Side-chain replacements in a minibinder against ribosomal protein uS7

A tryptophan, the last residue of the chain, marked one end of the binding site on small ribosomal subunit protein uS7 from Akkermansia muciniphila. With two nearby phenylalanines it formed an aromatic patch where the final helix gave way to a short tail. None of the binders described here was made or assayed, and all structures and binding effects were computed.

Target sequence: MARRKRVYRKIERRDPRYDSALVGKLISKVMLDGKRSLAERIVYAAIDMANEGTDSIDPLEVITRAIENAKPRVEVKSRRVGGATYQVPLEVDPARSESLAMRWIVNYARNRKGVPMHKALANEIKEAANNQGSSVRKRDDVHKMAQANRAFAHFRW

Starting sequence of the 64-residue binder: GESLEGLSPEERRRRMRIRMIDRMARRLGGPPDSIDHFISILRETNSATVEMFYRIFVAKARAQ

A model of the two together, with the target as the first chain:
């Protein structure tokens, strides 16, 4: 029986407006039901709104800082040892940390009630760029869980 | 570990769980300085993390 293909492209699709791999990846995270044109409109509107009131020459500075701030450096992975489940702290590689940051930004924006997605996303981006908001708090929670598991591992039973 | 007054039910449970973990860790014979350090970190974690450790310590206590 032939094995099903699971090959992803090495290079993420760049976006048509900024010619940016980063923005292209964010569009892919926002996209639902294959509706890429809609996801593009949402992301571009969110970037425009997040840039309101900034003096930056680089239109991607705010979104880049938001994603960078939301990246975890360490996370835990569940391991079963001797019938018990433990959480093992692991460094997060760059590709995964970027993916997690984008996922958190998109998911927290999507879960805001009573707010259009482009506005919710802009707000999450602006907060994360200022090292605040739900995505940054999620990063902090992940880091604190890793810290707790590191401290627990030093117990000498 | 002061008053629980005015805390949400979730926050009250989280703090109670941390107190129980502290007690179990000392009964299991962990070094006091290591326990104090671990508890100080747990106070800064979320309820899900605290609950996970609570279950670990309950399991260890039952294995005695």
């Amino acid at each position: 029986m032939a094995r099903r293909k699971r090959v992803y492209r090495k290079i993420e699709r760049r976006d048509p407006r900024y010619d940016s791999a980063l923005v292209g990846k964010l569009i892919s995270k926002v996209m639902l039901d294959g509706k890429r044109s809609l996801a593009e409109r949402i992301v571009y509107a969110a970037i425009d709104m997040a840039n309101e009131g900034t003096d930056s020459i680089d239109p991607l500075e705010v979104i880049t800082r938001a994603i960078e701030n939301a990246k975890p450096r360490v996370e835990v992975k569940s391991r079963r040892v001797g019938g018990a489940t433990y959480q093992v702290p692991l460094e997060v590689d760059p590709a995964r940390s970027e993916s997690l940051a984008m996922r958190w930004i998109v998911n927290y924006a999507r879960n805001r009630k009573g707010v259009p997605m482009h506005k919710a996303l802009a707000n999450e981006i602006k907060e994360a760029a200022n090292n605040q908001g739900s995505s940054v708090r999620k990063r902090d929670d992940v880091h604190k869980m890793a810290q707790a598991n590191r401290a627990f591992a030093h117990f000498r039973w | 570990g002061e008053s629980l007054e005015g805390l949400s039910p979730e926050e009250r449970r989280r703090r109670m769980r941390i107190r129980m973990i502290d007690r179990m860790a000392r009964r299991l014979g962990g070094p006091p300085d290591s326990i104090d350090h671990f508890i100080s970190i747990l106070r800064e974690t979320n309820s899900a993390t605290v609950e996970m450790f609570y279950r670990i310590f309950v399991a260890k206590a039952r294995a005695q």

In the starting model, the binder's first helix placed L28 against target W157. From the second helix, S34 and I35 lay on target F155, F38 spanned target A148, A151, F152 and F155, and I41 met target Q147 and A148. Binder E44 and the loop residue T45 rested on target K144. From the third helix, T49 and M52 touched target M145 and Q87, respectively, while F53, I56, F57 and K60 lined the target from A148 to W157. Each mutant was made from, and compared with, the best design up to that point, called the template.

The binder replacement D33->S was predicted to bind far more weakly and was not kept. D33, near the start of the second helix, had no stable contact with the target, yet the serine mutant could not be placed reliably. The contacts did not explain this, although aspartate often stabilizes the first turn of a helix and may have done so here.

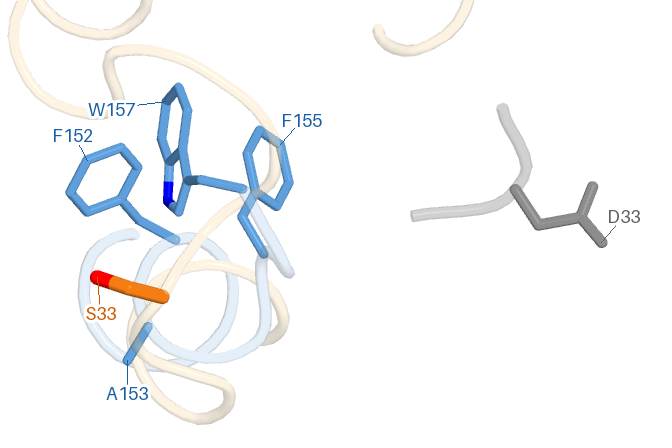
D33->S overlaid on the template's pose near target F152, F155 and W157, with the old side chain in gray, the new one in orange and target residues in blue. Only one of the repeated predictions is pictured each time, with dashes for its possible hydrogen bonds; a bond that most other predictions lack is treated as absent in the text.

T45->Y scored far below the template and was discarded. The threonine had packed against target K144 from the loop between the second and third helices, whereas the tyrosine mutant had no dependable binding position. A large ring may have been hard to accommodate so close to the target helix.

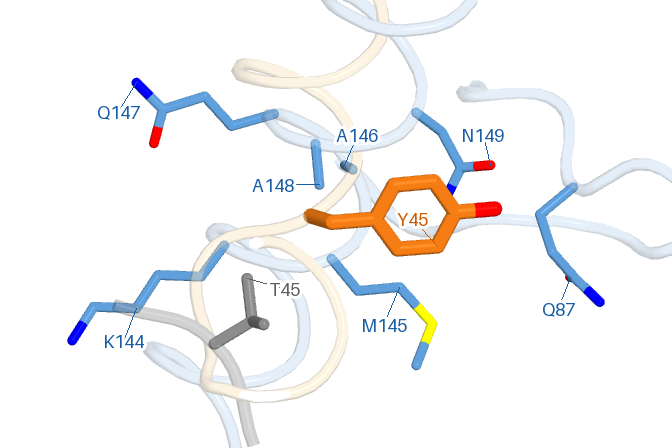
T45->Y overlaid on the template's pose, with target K144, M145 and A148.

With G30->A, computed binding went up, and this mutant became the template. The glycine, in the loop after the first helix, had made no lasting contact. Alanine packed against target F155, while binder I35 lost its contact with that ring. The added methyl group probably gave the phenylalanine a useful nonpolar partner, and it may also have stiffened the loop.

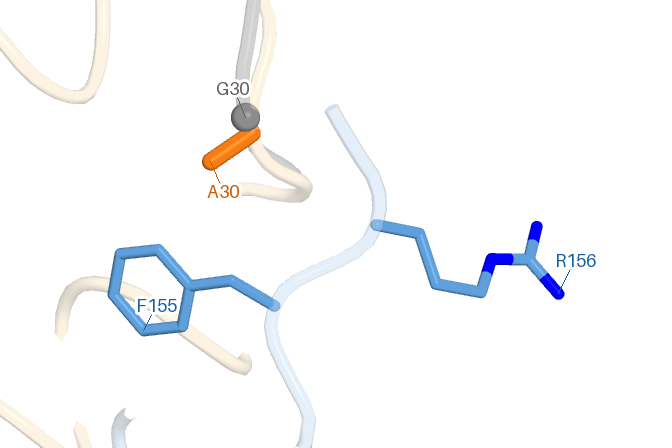
G30->A beside target F155 and R156.

Predicted affinity was much lower for K60->L, which was rejected. The lysine, in the third helix, had lain against target W157, and with leucine the arrangement of the complex became uncertain. Lysine can stretch along an indole ring and offer a positive charge to the ring or to a nearby terminal carboxylate. The shorter, branched and uncharged leucine may have been unable to serve in the same way.

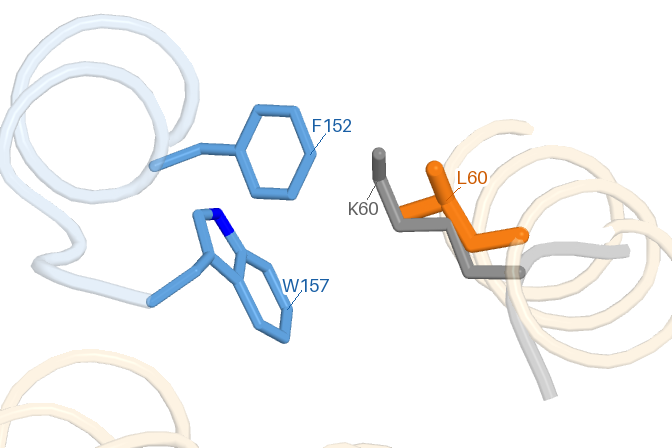
K60->L with target F152 and W157.

S47->A scored about level with the template and was not adopted. Neither side chain engaged the target from this position at the start of the third helix, and the hydroxyl appeared dispensable.

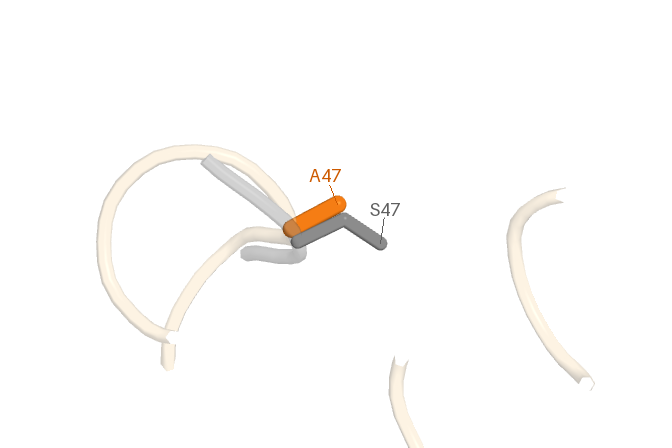
S47->A, with no target residue near enough to be drawn.

The predicted effect of L42->I + E44->F + M52->S was roughly neutral, leaving the template unchanged. Leucine and isoleucine at binder position 42 both only grazed target A148. Phenylalanine at 44 retained the glutamate's packing on target K144, along with a hydrogen bond to it that came from the binder backbone and so needed no particular side chain. Serine at 52 gave up the methionine's contacts with target Q87 and M145. Either those contacts mattered little or the other replacements offset their loss.

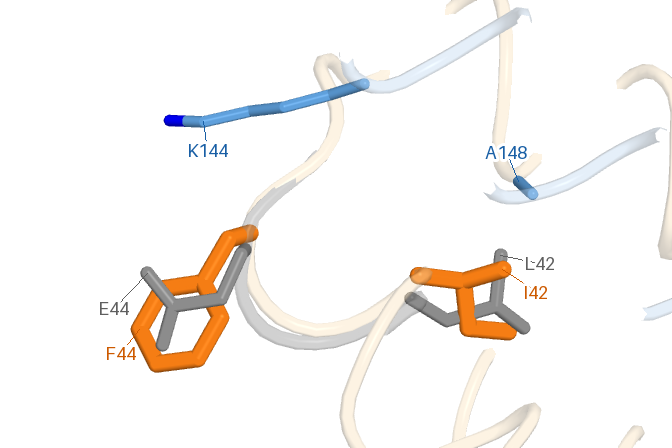
L42->I + E44->F near target K144 and A148.

S34->D was predicted to bind more tightly and was carried forward with A30. Serine, early in the second helix, had only packed against target F155. Aspartate kept that contact and added a salt bridge with target R156 and a hydrogen bond to its backbone, while binder P31 also came to rest on the arginine. The gain probably arose because a short acidic side chain could engage both the charge and the exposed main chain of the tail.

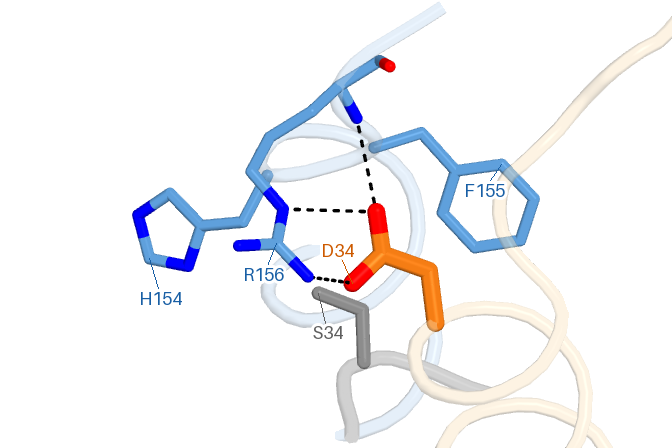
S34->D with target H154, F155 and R156.

For P31->E, predicted affinity was higher, and the replacement joined the template. Like the proline, the glutamate packed against target R156, but its backbone also formed a hydrogen bond with the backbone of that residue. Proline lacks an amide hydrogen and restricts loop geometry, so its removal may have allowed this pairing. Elsewhere, binder I35 regained target F155 and binder F57 lost touch with target W157.

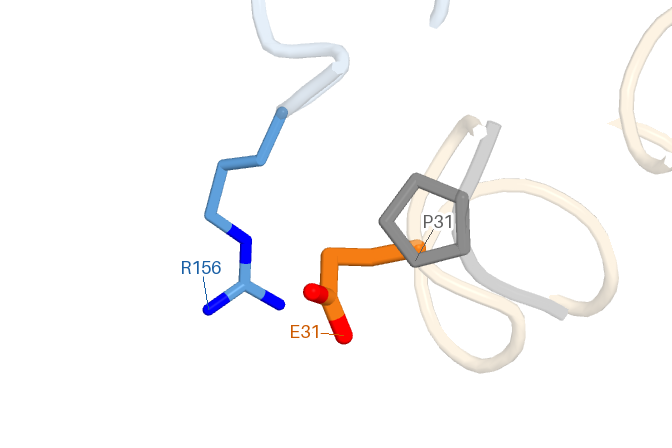
P31->E next to target R156.

D22->E + R27->E + P32->E left computed binding essentially unchanged and was not retained. These positions, two in the first helix and one at the start of the second, had no persistent target contact before or after. Binder F57 recovered target W157 as binder I35 left target F155. Extra negative charge away from the interface seemed to bring no benefit, despite the basic residues of the site.

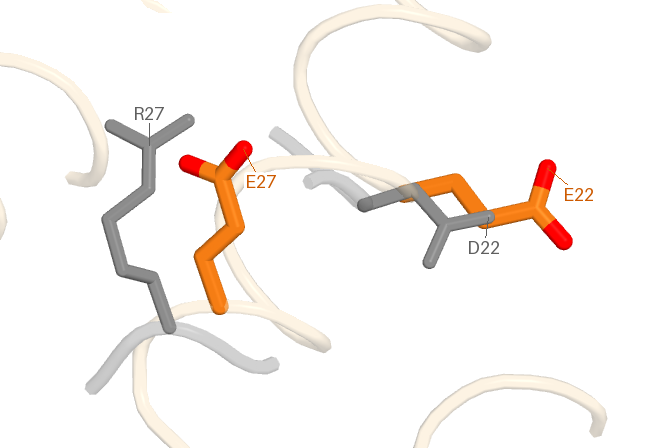
D22->E + R27->E, with no target residue within drawing range.

Computed binding went down sharply with A30->V + D34->Y + F53->G, and the mutant was dropped. In the template, A30 had touched target F155 and W157, D34 had bonded to target R156, and F53 had covered target A148, N149 and F152. No trustworthy complex was obtained for the mutant. Crowding in the loop, loss of the salt bridge and removal of a large ring from the third helix were all plausible causes that could not be separated.

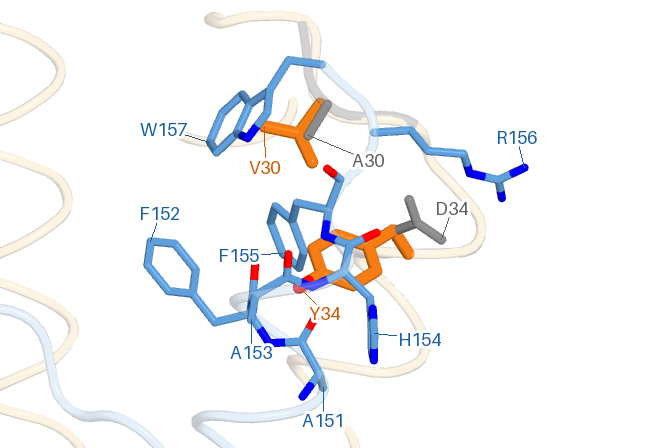
A30->V + D34->Y overlaid on the template's pose, with target F155, R156 and W157.

T45->Y, tried again on the template that now carried A30, E31 and D34, was predicted to bind much more weakly and was set aside. This time its contacts could be read. Where threonine had touched only target K144, tyrosine packed against target K144, M145 and A148 and hydrogen-bonded to their backbone, while binder I35 lost target F155. The added contacts did not account for the outcome, but fitting the ring may have strained the loop or shifted the binder.

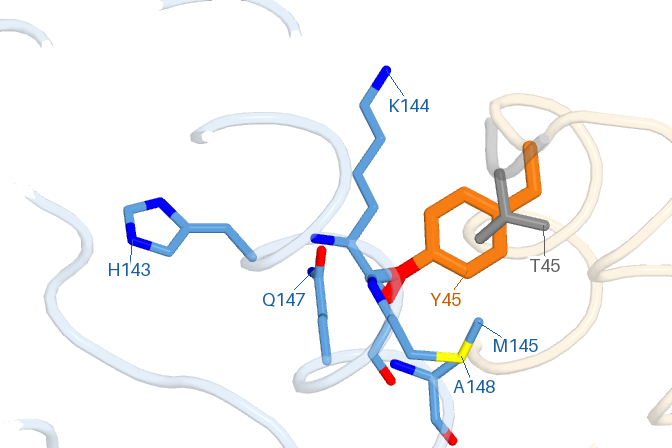
T45->Y with target K144, M145, Q147 and A148.

D36->E made no appreciable difference to predicted affinity, so the aspartate stayed. Neither acid held a contact with the target from this position in the second helix, and the replacement preserved the charge while adding only a methylene group.

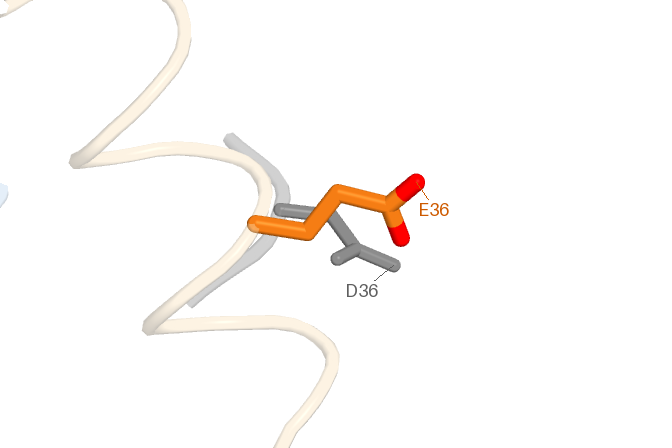
D36->E, with no target residue close enough to show.

R62->A scored about the same as the template and was not taken up. Neither residue made a sustained target contact from the end of the third helix, which suggested that the long, charged side chain was not needed there.

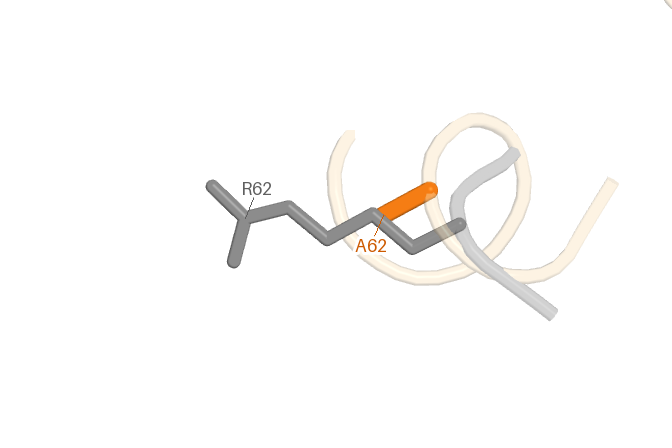
R62->A, with the target too distant to be drawn.

The predicted effect of D34->S + E44->D + R55->E was negative, and the template was retained. Serine at binder position 34 still lay on target F155 but lost the aspartate's salt bridge and hydrogen bond to target R156. Binder D44 gained a salt bridge with target K144, and position 55 remained off the interface. Binder E31 also formed a salt bridge with target R156, and binder A25 reached target F155. These gains did not prevent the decline. Loss of D34 was the likeliest cause, given the earlier single replacement there, although this mutant did not isolate it.

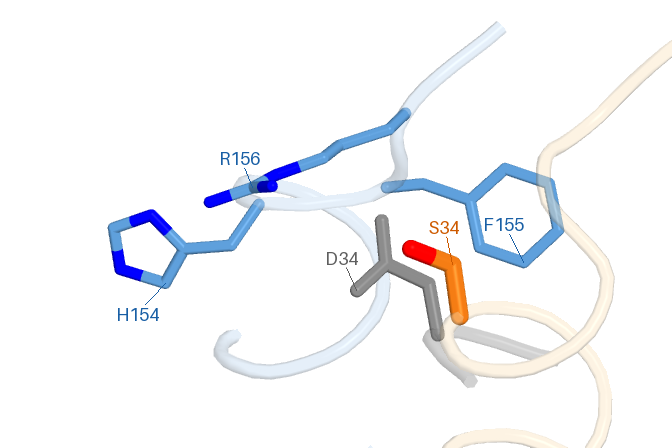
D34->S beside target H154, F155 and R156.

L28->F + E31->Y + F38->I scored far below the template and was rejected. Binder L28 had rested on target W157, binder E31 had paired with target R156, and binder F38 had occupied the middle of the site among target A148, A151, F152 and F155. The mutant's position on the target could not be established. Isoleucine may have failed to fill the phenylalanine's space, or the new rings may have crowded the tail, but no single replacement could be blamed.

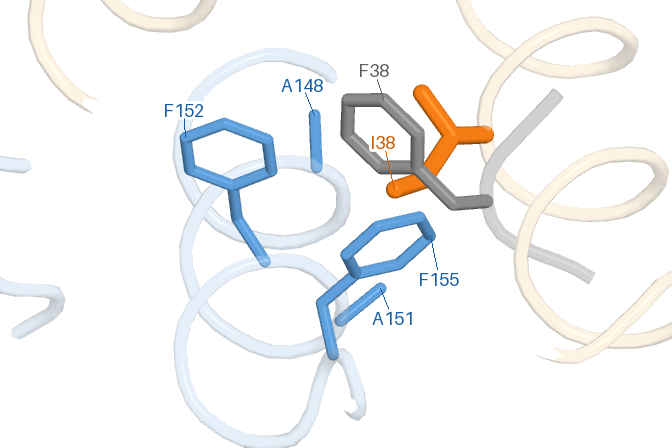
F38->I among target A148, A151, F152 and F155.

Predicted affinity was lower with D34->E, which was not kept. Glutamate reproduced the aspartate's packing on target F155 and both of its bonds to target R156, and it packed against the arginine as well. Binder F57 regained target W157, but the backbone hydrogen bond between binder E31 and target R156 disappeared. The longer side chain may have nudged the tail away from the binder loop, implying that reach mattered here as well as charge.

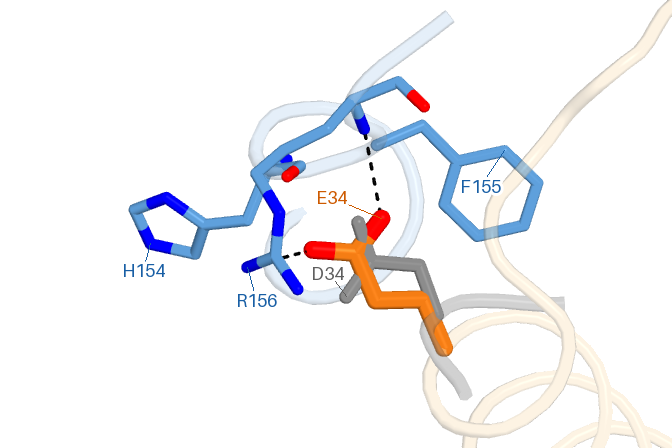
D34->E with target H154, F155 and R156.

D34->S + E44->D + K60->A had a strongly negative predicted effect and was discarded. Binder S34 again lacked the bonds to target R156, D44 stayed against target K144 and hydrogen-bonded to it through the backbone, and A60 lost the lysine's contact with target W157. Binder A25 and F57 picked up target F155 and W157, respectively, while binder F38 lost target A148. The drop exceeded that of D34->S + E44->D + R55->E. Together with the leucine result at position 60, this suggested an important role for the lysine.

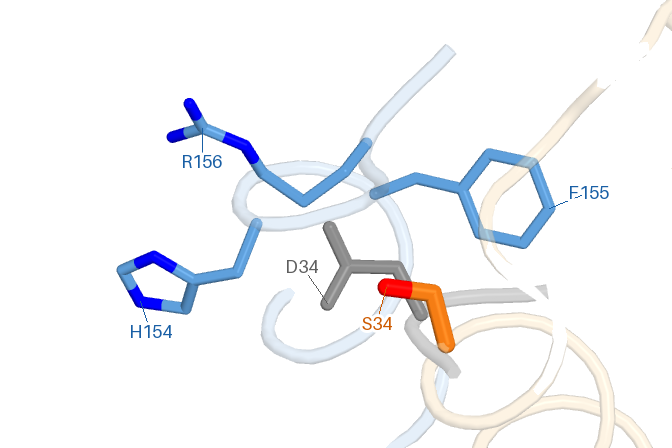
D34->S near target H154, F155 and R156.

N46->Y was predicted to bind far more weakly, and the asparagine was retained. It had only brushed target D141 from the loop between the second and third helices, yet the tyrosine mutant yielded no reliable complex. So light a contact did not explain the loss. Asparagine just before a helix often caps it, and tyrosine may have removed that support or been too bulky for the loop.

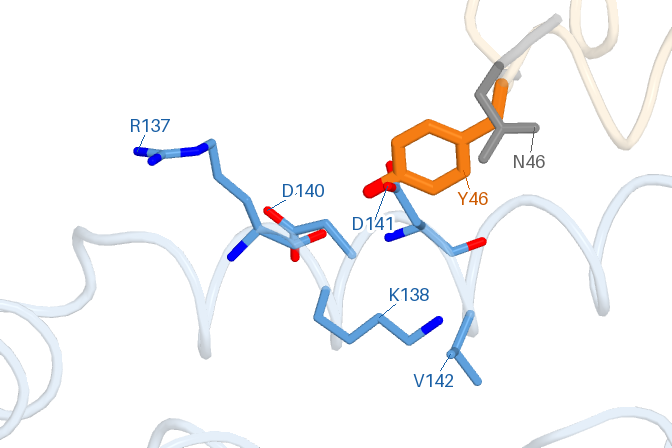
N46->Y overlaid on the template's pose, with target R137, K138 and D141.

Computed binding went up with D22->E + T45->A + A61->M, which became the template. Binder positions 22 and 61 had no stable target contact in either form. Alanine at 45 only skimmed target K144, where threonine had packed, and binder I41 now reached that lysine. Binder I35 lost target F155, and binder F38 lost target A151. A smaller residue at 45 may have let the second helix settle closer to the lysine, in keeping with both tyrosine results, but the gain could be assigned only to the three replacements together.

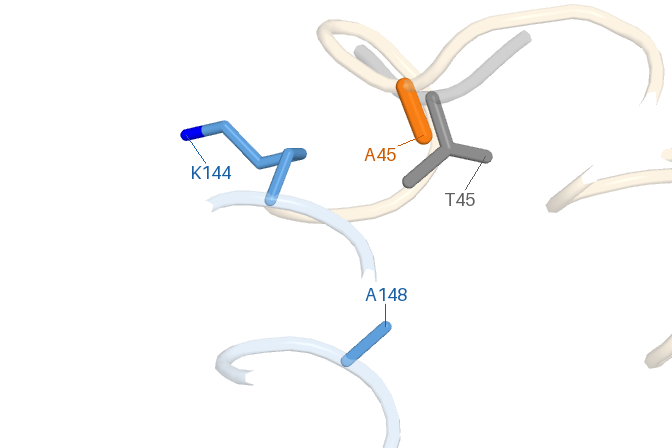
T45->A with target K144 and A148.

This last template was the best design overall, with a predicted affinity far higher than that of the start and a confidently modelled interface. It carried D22->E + G30->A + P31->E + S34->D + T45->A + A61->M.

Final sequence: GESLEGLSPEERRRRMRIRMIERMARRLGAEPDDIDHFISILREANSATVEMFYRIFVAKMRAQ

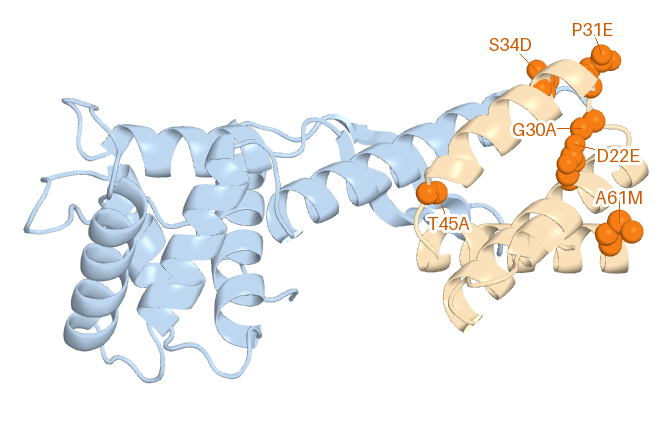
The final complex, with the target in pale blue, the binder in pale orange and the side chains that differ from the start as orange spheres.

Taken together, the predictions favored a binder that covered the target's last helix with nonpolar side chains and held its tail with polar bonds. Binder F38, F53, I56 and F57 surrounded target F152, with I41 extending the covered surface to target K144, Q147 and A148. Both mutants that removed F38 or F53 scored far lower, although each carried other replacements. At the tail, the favored binder residues were a small alanine at 30 against target F155 and W157, glutamate rather than proline at 31 for backbone pairing with target R156, and aspartate rather than serine or glutamate at 34 for bonding to the same arginine. Lysine was favored at binder position 60, where it joined L28 and F57 on target W157.

At the other end of the site, the predictions favored compact loop residues, with binder A45 beside target K144 and binder N46 hydrogen-bonded to target D141 in the final model. They argued against tyrosine at either position, against leucine in place of binder K60, and against serine in place of binder D33, even though that aspartate lacked a stable target contact. Position 44 appeared more tolerant, and the replacements tried at binder positions 27, 32, 36, 47 and 62, away from the interface, offered no predicted advantage.